The target is amicyanin: MSISDFKFNPATLTVPVGTTVTWTNKDGEPHIIAAKDGSFHSPGMDTNATYSFTFTTAGSYDYICSIHPFMTGTVVVTK

The starting binder is an antibody Fv: VH: QVQLQQSGADLVRPGASVKLSCTASGFTILKRDMHWVKQRPEQGLEWIGRILPGQGNIKYAPKFQDKATLTADTSSNTAYLQLSSLTSEDTAVYYCGRSHQIDSWGQGTTLTVSS VL: DIVMTQSQKLMSTSVGDRVSITCKASQIVYTSVAWYQQKPGQSPKPLIYLASNRHTGVPDRFTGSGSGTDFTLTINNVQSDDLADYFCLQSFGGTVTFGAGTKLELK

This is the structural model for those sequences.
């Protein structure tokens, strides 16, 4: 996945259980990925930084950039 | 080489409005958070709000929601702070700042509201 | 509102000392904390961002630490040029609030 133009690309990602998702920040501004349910939270991500999280439980995971809360995304994890 | 150049000191009457400017060089404001901060000796630093010009996204501190208006002109690389219905409480130094956690500050603009 | 509390308004020190300035957030802000130095009549100078990263040109005797709610700016080998006001900032959740500041002066 990529973070660019203050958007998560793709905005919704569907993956099977056990998938590791990696975000790369391509914006000049830093971003912080934060799950709304608190299940994952990145450190500050400067330009070209990466953050990875492995989804072990099926479900829908809404997240934001905690610096720019208007930026929203979803990871759908299937069995 | 990153610089934020603010407009000069201003003296205004109560009830008026004022528009302060902050012109950037060494970067484009289009894809950067631009912040405004108020400083008074007794009140410390108070965040007014932030504009992200390329997205048209604006966030205000609740205290300034009805006082301040943030705008930007990307063609002149300039951010603006408009303050309305001025009172003596608005007498302060106003700073603009760039980016998350304000990594560059303008020189400040002194606003004096004289009743 | 996230309140940033700097419990000491004034700290007296000597050249060569190690000083720690603290800042406490009223809720979890993770690492979304920065530190600034300000001298009279000047704009704030950025020192630390994202809790522990030094800005370019900041001497390595300035270190930031902490996460969550408790943050510390440590100045090792204090020099006379370090005498100033020091502020913390939080930027979590798209809002910004500042600590009230800690003045560092010579004993």
């Amino acid at each position: 996945m990529s973070i660019s133009d203050f958007k998560f690309n793709p905005a919704t990602l569907t993956v099977p259980v056990g998938t590791t998702v990696t975000w790369t920040n391509k914006d000049g501004e830093p971003h912080i990925i934060a799950a709304k349910d608190g299940s994952f939270h990145s450190p500050g991500m400067d330009t070209n930084a990466t953050y990875s999280f492995t989804f072990t439980t099926a479900g829908s995971y809404d997240y934001i950039c905690s610096i720019h809360p208007f930026m929203t995304g979803t990871v759908v994890v299937t069995k | 080489q990153v610089q934020l150049q603010q407009s000069g000191a201003d003296l205004v009457r109560p009830g008026a409005s004022v528009k302060l400017s902050c012109t950037a060089s060494g970067f484009t404001i289009l894809k950067r958070d631009m912040h405004w901060v108020k400083q008074r000796p007794e009140q410390g630093l108070e965040w007014i709000g932030r504009i992200l010009p390329g997205q048209g996204n604006i966030k205000y501190a609740p205290k300034f929601q009805d006082k301040a208006t943030l705008t930007a002109d990307t063609s002149s690389n300039t951010a603006y702070l408009q303050l309305s219905s001025l009172t003596s409480e608005d007498t302060a130094v106003y700073y603009c700042g760039r980016s998350h956690q304000i990594d560059s500050w303008g020189q400040g603009t002194t606003l004096t509201v004289s009743s | 509102d996230i309140v940033m509390t700097q419990s000491q308004k004034l700290m007296s020190t000597s050249v060569g000392d190690r000083v720690s300035i603290t800042c406490k957030a009223s809720q979890i802000v993770y690492t979304s904390v920065a530190w600034y130095q300000q001298k009279p009549g000047q704009s704030p100078k950025p020192l630390i961002y994202l809790a522990s990263n030094r800005h370019t040109g900041v001497p390595d005797r300035f270190t930031g630490s902490g996460s969550g709610t408790d943050f510390t700016l440590t100045i090792n080998n204090v020099q006379s040029d370090d005498l100033a006001d020091y502020f913390c900032l939080q930027s979590f959740g798209g809002t910004v609030t500042f600590g009230a500041g800690t003045k560092l002066e010579l004993k």

Heavy-chain residues carry the prefix H:, light-chain residues L:, and target residues none, with numbering sequential along each chain. The site is mostly loops, presenting acidic D5, E29 and D46, aromatic F6 and F70, histidines H41 and H68, and neighbours such as G44 and S66. Every structure and outcome here is computed, not measured. Each design is built on and compared with the best so far, called the reference, which changes only when a design beats it.

Does R to G at position H:32, in CDR-H1, improve binding, or is it a liability? It is a predicted liability. Arginine forms a salt bridge with E29, hydrogen-bonds to the G28 backbone and lies against both residues. Glycine, with no side chain to do this work, only grazes F6 and E29.

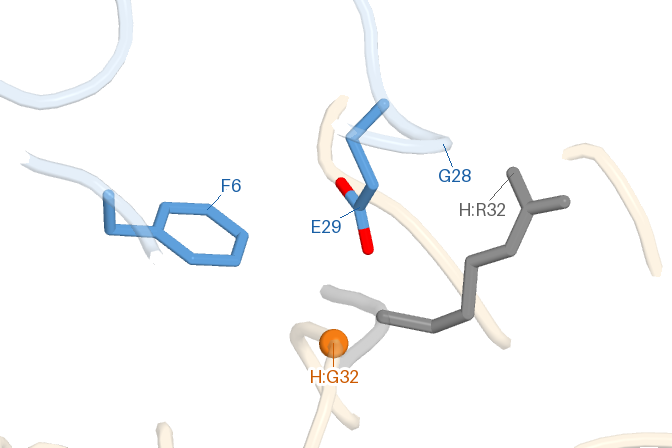
R to G at H:32 near F6, G28 and E29, with the old side chain gray, the new one orange and target residues blue. Here and below, any dashes link polar atoms that lie close in one sampled model; the text goes by what most predictions agree on, which may be fewer bonds.

Is a design with L to Y at H:52, in CDR-H2, likely to gain or lose affinity? It is predicted to lose some. Both side chains rest on F6 and F70, but H:Q55 loses its packing on F6, suggesting that the larger ring crowds its neighbours.

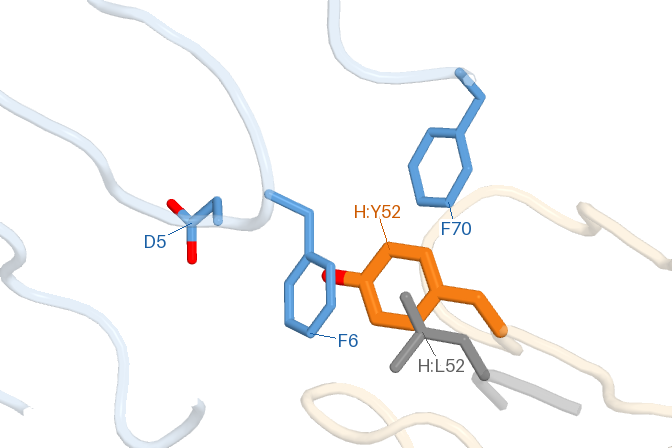
L to Y at H:52, with D5, F6 and F70.

How does D to K at H:33 (CDR-H1), with G to Y at L:94 (CDR-L3), compare with the reference? It probably underperforms. Lysine removes a like-charge pairing with E29 and keeps the hydrogen bonds to E29 and H68. But tyrosine finds no steady contact, and L:92 through L:94 lose their hold on S66, which may outweigh any electrostatic benefit.

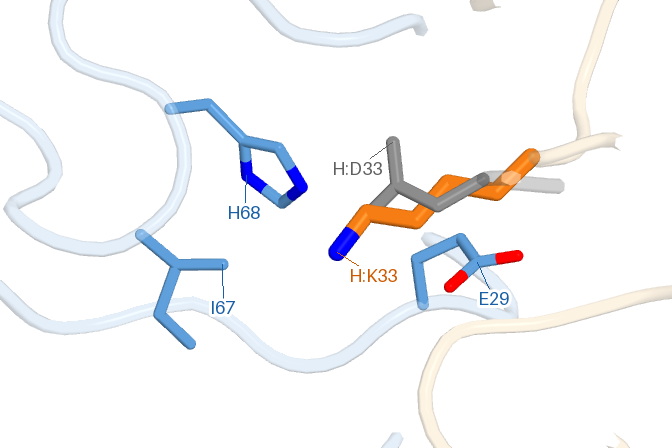
D to K at H:33, with E29, I67 and H68.

Does R to I at H:32 raise, lower or preserve binding? It lowers predicted binding. Isoleucine still leans on E29 but can form neither the salt bridge nor the bond to G28, and H:D33 loses its backbone bond to E29. Hydrophobic bulk seems a poor substitute here.

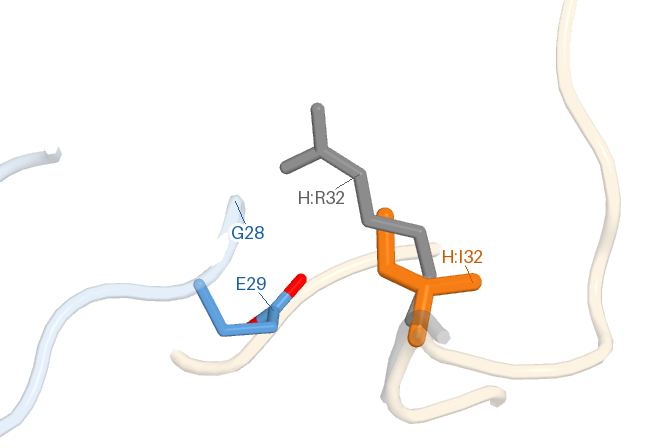
R to I at H:32, with G28 and E29.

Are S to V at H:99 (CDR-H3) and G to F at L:94 an improvement or a liability? Together they are a predicted liability. Valine trades a hydrogen bond to E29 for packing, while phenylalanine reaches P69 but gives up the backbone bond to S66. The H:R32 salt bridge also disappears. Either mutation could be responsible.

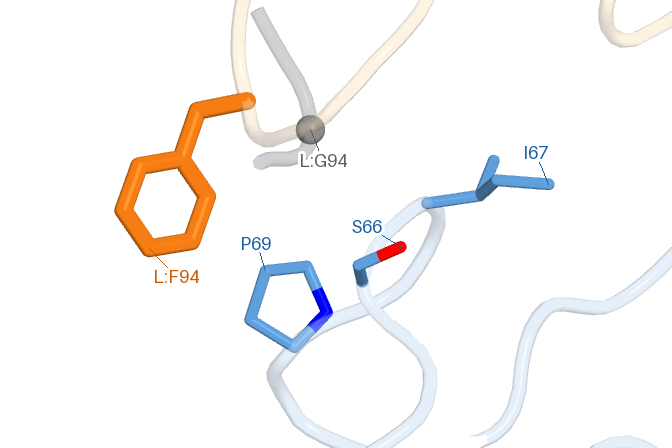
G to F at L:94, with S66, I67 and P69.

Would L to M at H:52, with Y to W at framework position L:49, gain or lose affinity? A loss is expected. Methionine adds H68 to its F6 and F70 contacts, and tryptophan settles against D46, which tyrosine only brushes. However, the H:R32 salt bridge and the bond from H:Q55 to the D5 backbone vanish, perhaps costing more than the packing repays.

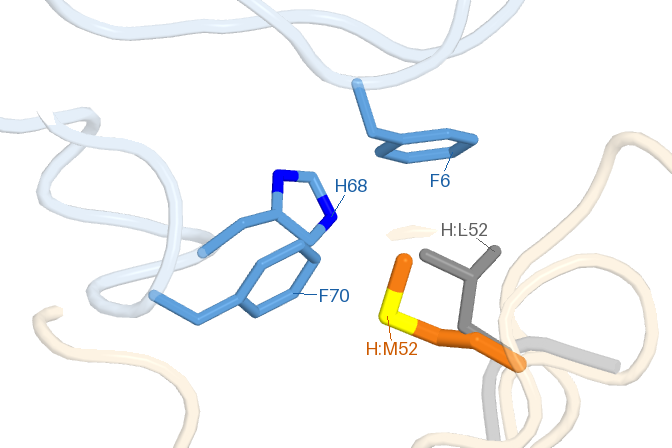
L to M at H:52, with F6, H68 and F70.

How do D to E at H:33, Y to W at L:30 (CDR-L1) and F to Y at L:92 (CDR-L3) fare together? They probably outperform the reference, and this design replaces it. The longer glutamate reaches F6 while keeping its bonds to E29 and H68. Tryptophan lies against H41 as tyrosine does, but adds a hydrogen bond, and L:92 stays on S66. The credit cannot be divided among them.

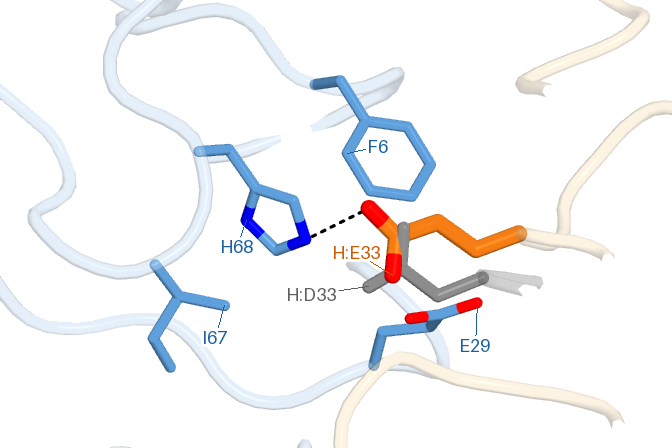
D to E at H:33, with F6, E29, I67 and H68.

Do T to D at L:31 (CDR-L1) and T to L at L:95 (CDR-L3) raise, lower or preserve binding? They raise predicted binding, and both are carried forward. Where threonine skims I32 and G44, aspartate meets P43 and hydrogen-bonds to the G44 backbone. That is a plausible source of the gain, although L:95, which has no steady contact before or after, could help indirectly.

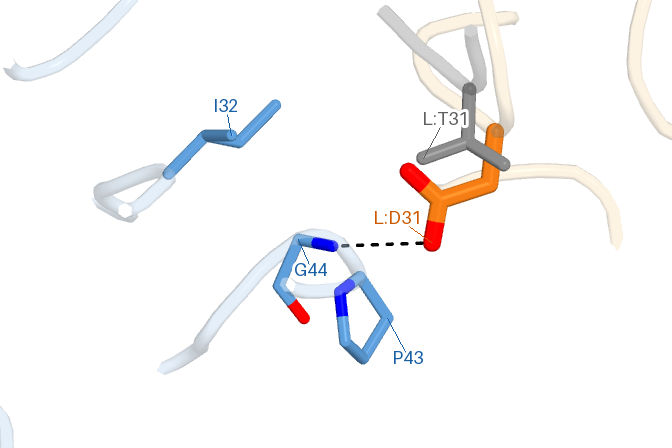
T to D at L:31, with I32, P43 and G44.

Do Q to I at H:55 (CDR-H2) and W to Y at L:30 help or hurt? Neither; the pair is predicted to be about neutral, so the reference stays. Isoleucine keeps F70 but leaves F6, and tyrosine stays against H41 without the hydrogen bond. The contacts do not explain why these losses are tolerated.

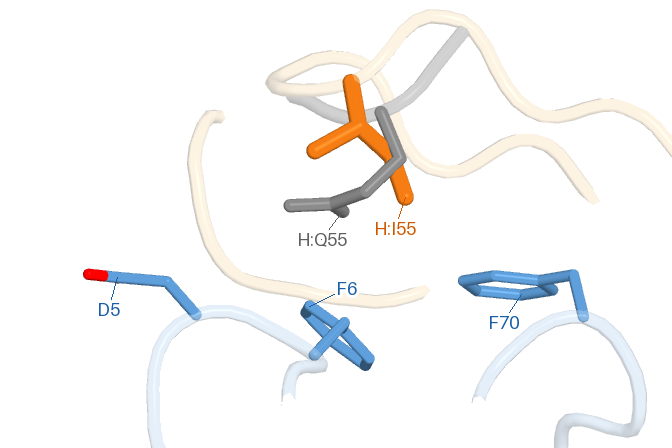
Q to I at H:55, with D5, F6 and F70.

Is affinity likely to rise or fall with R to K at H:32, W to Y at L:30 and D to E at L:31? It is predicted to fall. Lysine keeps the G28 hydrogen bond but packs less broadly, and tyrosine again drops the H41 bond. Glutamate loses the G44 bond and hardly reaches P43. Even conservative swaps can disturb hydrogen-bond geometry.

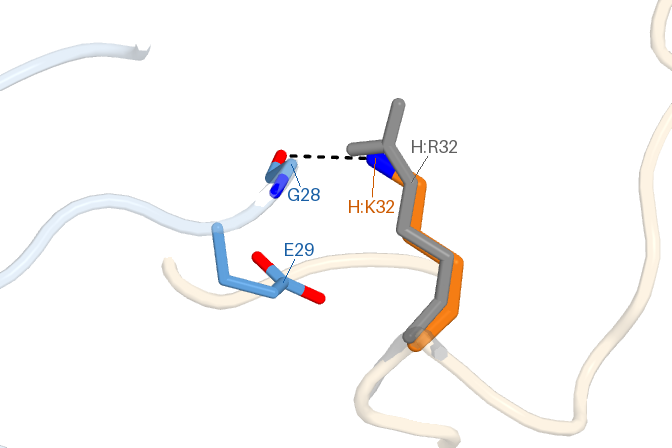
R to K at H:32, with G28 and E29.

How does L to N at H:52 compare with the reference? It probably does better, and becomes the new reference. Asparagine keeps F70 and releases F6, while H:R50 comes to rest on F70 and the H:R32 salt bridge, absent from the previous reference, returns. A compact polar residue may let its neighbours seat better.

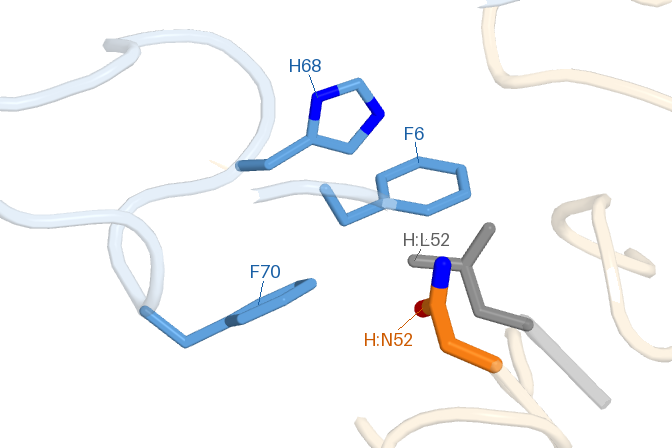
L to N at H:52, with F6, H68 and F70.

Does E to H at H:33 raise, lower or preserve binding? It lowers predicted binding sharply. Histidine removes the like charge, adds a hydrogen bond to E29 and touches F6 and F70. Yet the H68 bond goes, along with the H:R32 salt bridge and G28 bond and the H:R50 contact with F70. The ring appears to disrupt a network that glutamate supports.

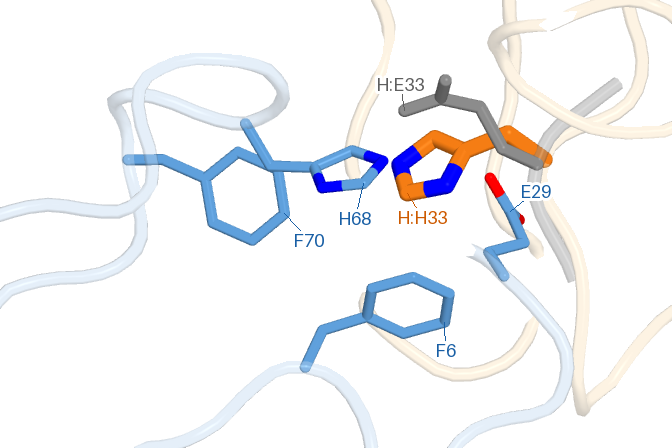
E to H at H:33, with F6, E29, H68 and F70.

Do K to T at H:31 (CDR-H1) and S to T at L:91 (CDR-L3) improve binding, or are they a liability? They are a predicted liability. The short, neutral threonine cannot replace lysine's salt bridge with D5, and L:91 remains marginal near I67. The lost charge pair is the likelier cause, though it is not tested alone.

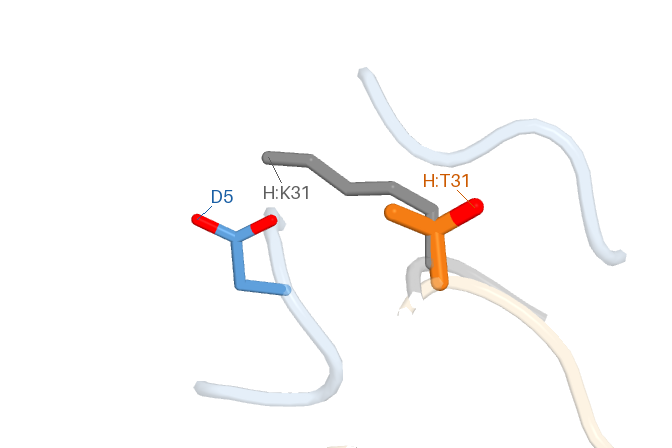
K to T at H:31, with D5.

Would N back to L at H:52, with Y to L at L:92, gain or lose affinity? A loss is expected. H:52 regains F6, but H:R50 leaves F70 and the polar bonds to D5 break. At L:92, tyrosine by now rests on I32 and S66 and hydrogen-bonds to H41, whereas leucine only grazes S66. Both mutations may contribute.

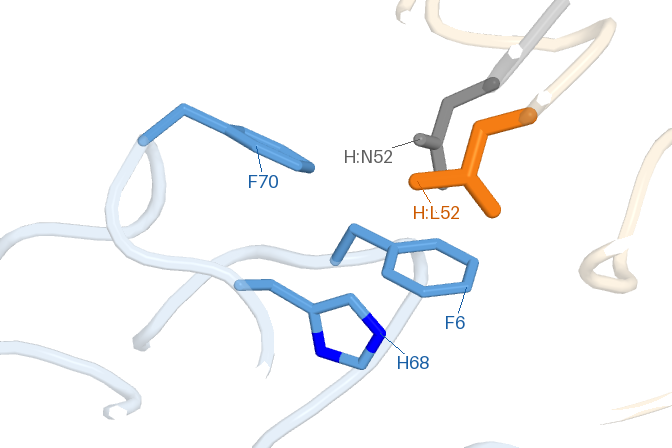
N to L at H:52, with F6, H68 and F70.

How do G to I at H:54 (CDR-H2) and H to S at H:100 (CDR-H3) compare with the reference? They probably outperform it, and both are kept. Isoleucine reaches D5 from a position with no steady contact, while H:N52 gains F6 and H:Q55 gains K7. Serine gives up histidine's bond to the P30 backbone and its packing on P30 and I67. A closer CDR-H2 fit may compensate, or the smaller serine may relieve crowding.

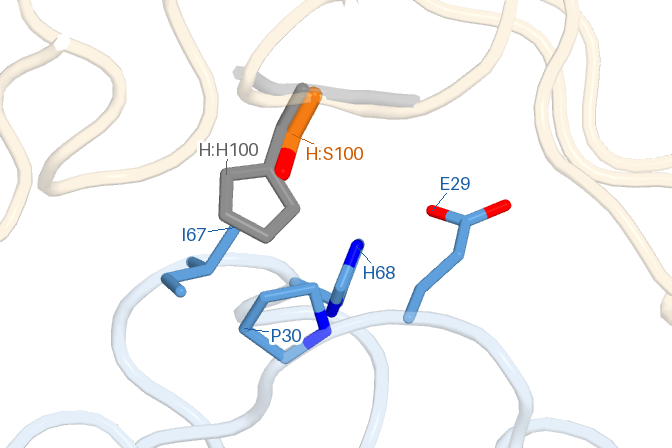
H to S at H:100, with E29, P30, I67 and H68.

Do L to T at L:50 (CDR-L2) and S to K at L:91 raise, lower or preserve binding? They lower predicted binding. The shorter threonine gives up leucine's packing on P30 and G44. Lysine presses on I67, which serine only brushes, but this puts a charge beside a hydrophobic residue. Either could explain the decline.

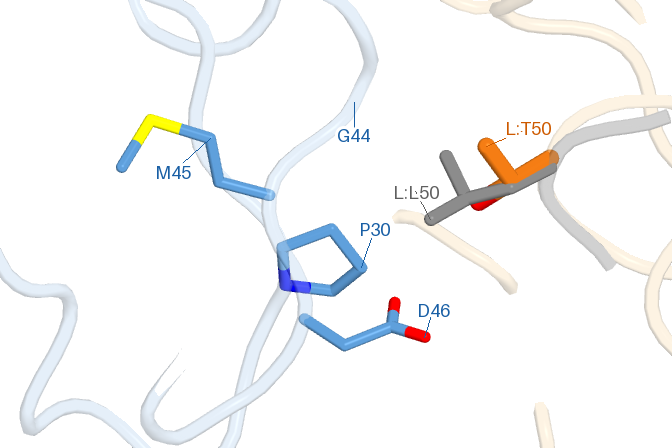
L to T at L:50, with P30, G44, M45 and D46.

Do K to N at H:31, R to V at H:32 and S to D at L:32 (CDR-L1) help or hurt? They are predicted to hurt badly. Aspartate, replacing a marginal serine, gains a hydrogen bond to H41, but the D5 and E29 salt bridges disappear, the binder shifts on the target, and H:E33 loses H68. The positive residues probably help hold the orientation.

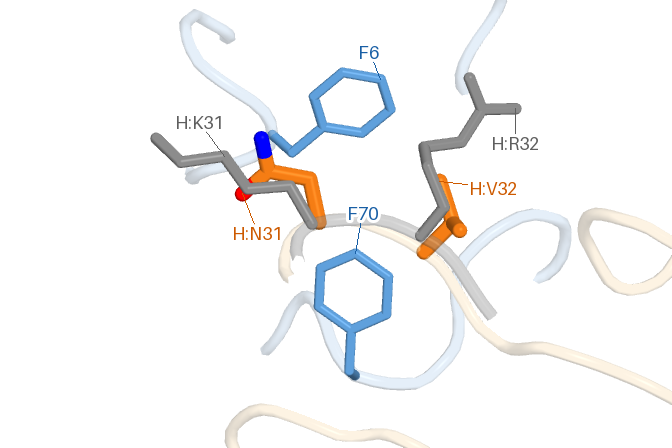
K to N at H:31 and R to V at H:32 near F6 and F70, with the old binder laid onto the new pose.

The best design overall carries H:E33, H:N52, H:I54, H:S100, L:W30, L:D31, L:Y92 and L:L95. It is predicted to bind far better than the start, with a confidently modelled interface.

Its sequence is: VH: QVQLQQSGADLVRPGASVKLSCTASGFTILKREMHWVKQRPEQGLEWIGRINPIQGNIKYAPKFQDKATLTADTSSNTAYLQLSSLTSEDTAVYYCGRSSQIDSWGQGTTLTVSS VL: DIVMTQSQKLMSTSVGDRVSITCKASQIVWDSVAWYQQKPGQSPKPLIYLASNRHTGVPDRFTGSGSGTDFTLTINNVQSDDLADYFCLQSYGGLVTFGAGTKLELK

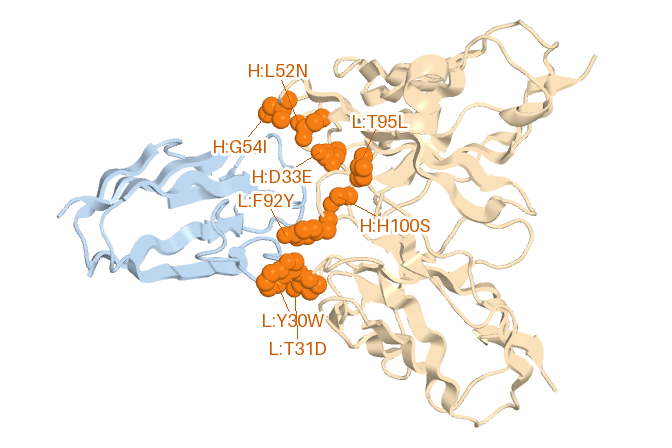
The final complex, with the target pale blue, the binder pale orange and side chains that differ from the start as orange spheres.

For this target, the predictions favor long positive side chains facing the acidic residues: lysine at H:31 for D5 and arginine at H:32 for E29 and G28. Between them and the aromatic patch, they favor glutamate at H:33 bonding to H68, despite the nearby like charge. F6 and F70 are best met by a compact asparagine at H:52, supported by H:R50, H:Q55 and H:N57, with H:I54 against D5.

On the light chain, they favor hydrogen-bonding aromatics at L:30 and L:92 around H41, aspartate at L:31 for the G44 backbone, leucine at L:50 over P30 and G44, and glycines at L:93 and L:94 beside S66. Much of this evidence comes from combined mutations.

The predictions argue against removing the CDR-H1 positive charges, placing histidine at H:33, or adding bulk at H:52 or L:94. A new contact often fails to pay when the surrounding salt bridges and hydrogen bonds are lost.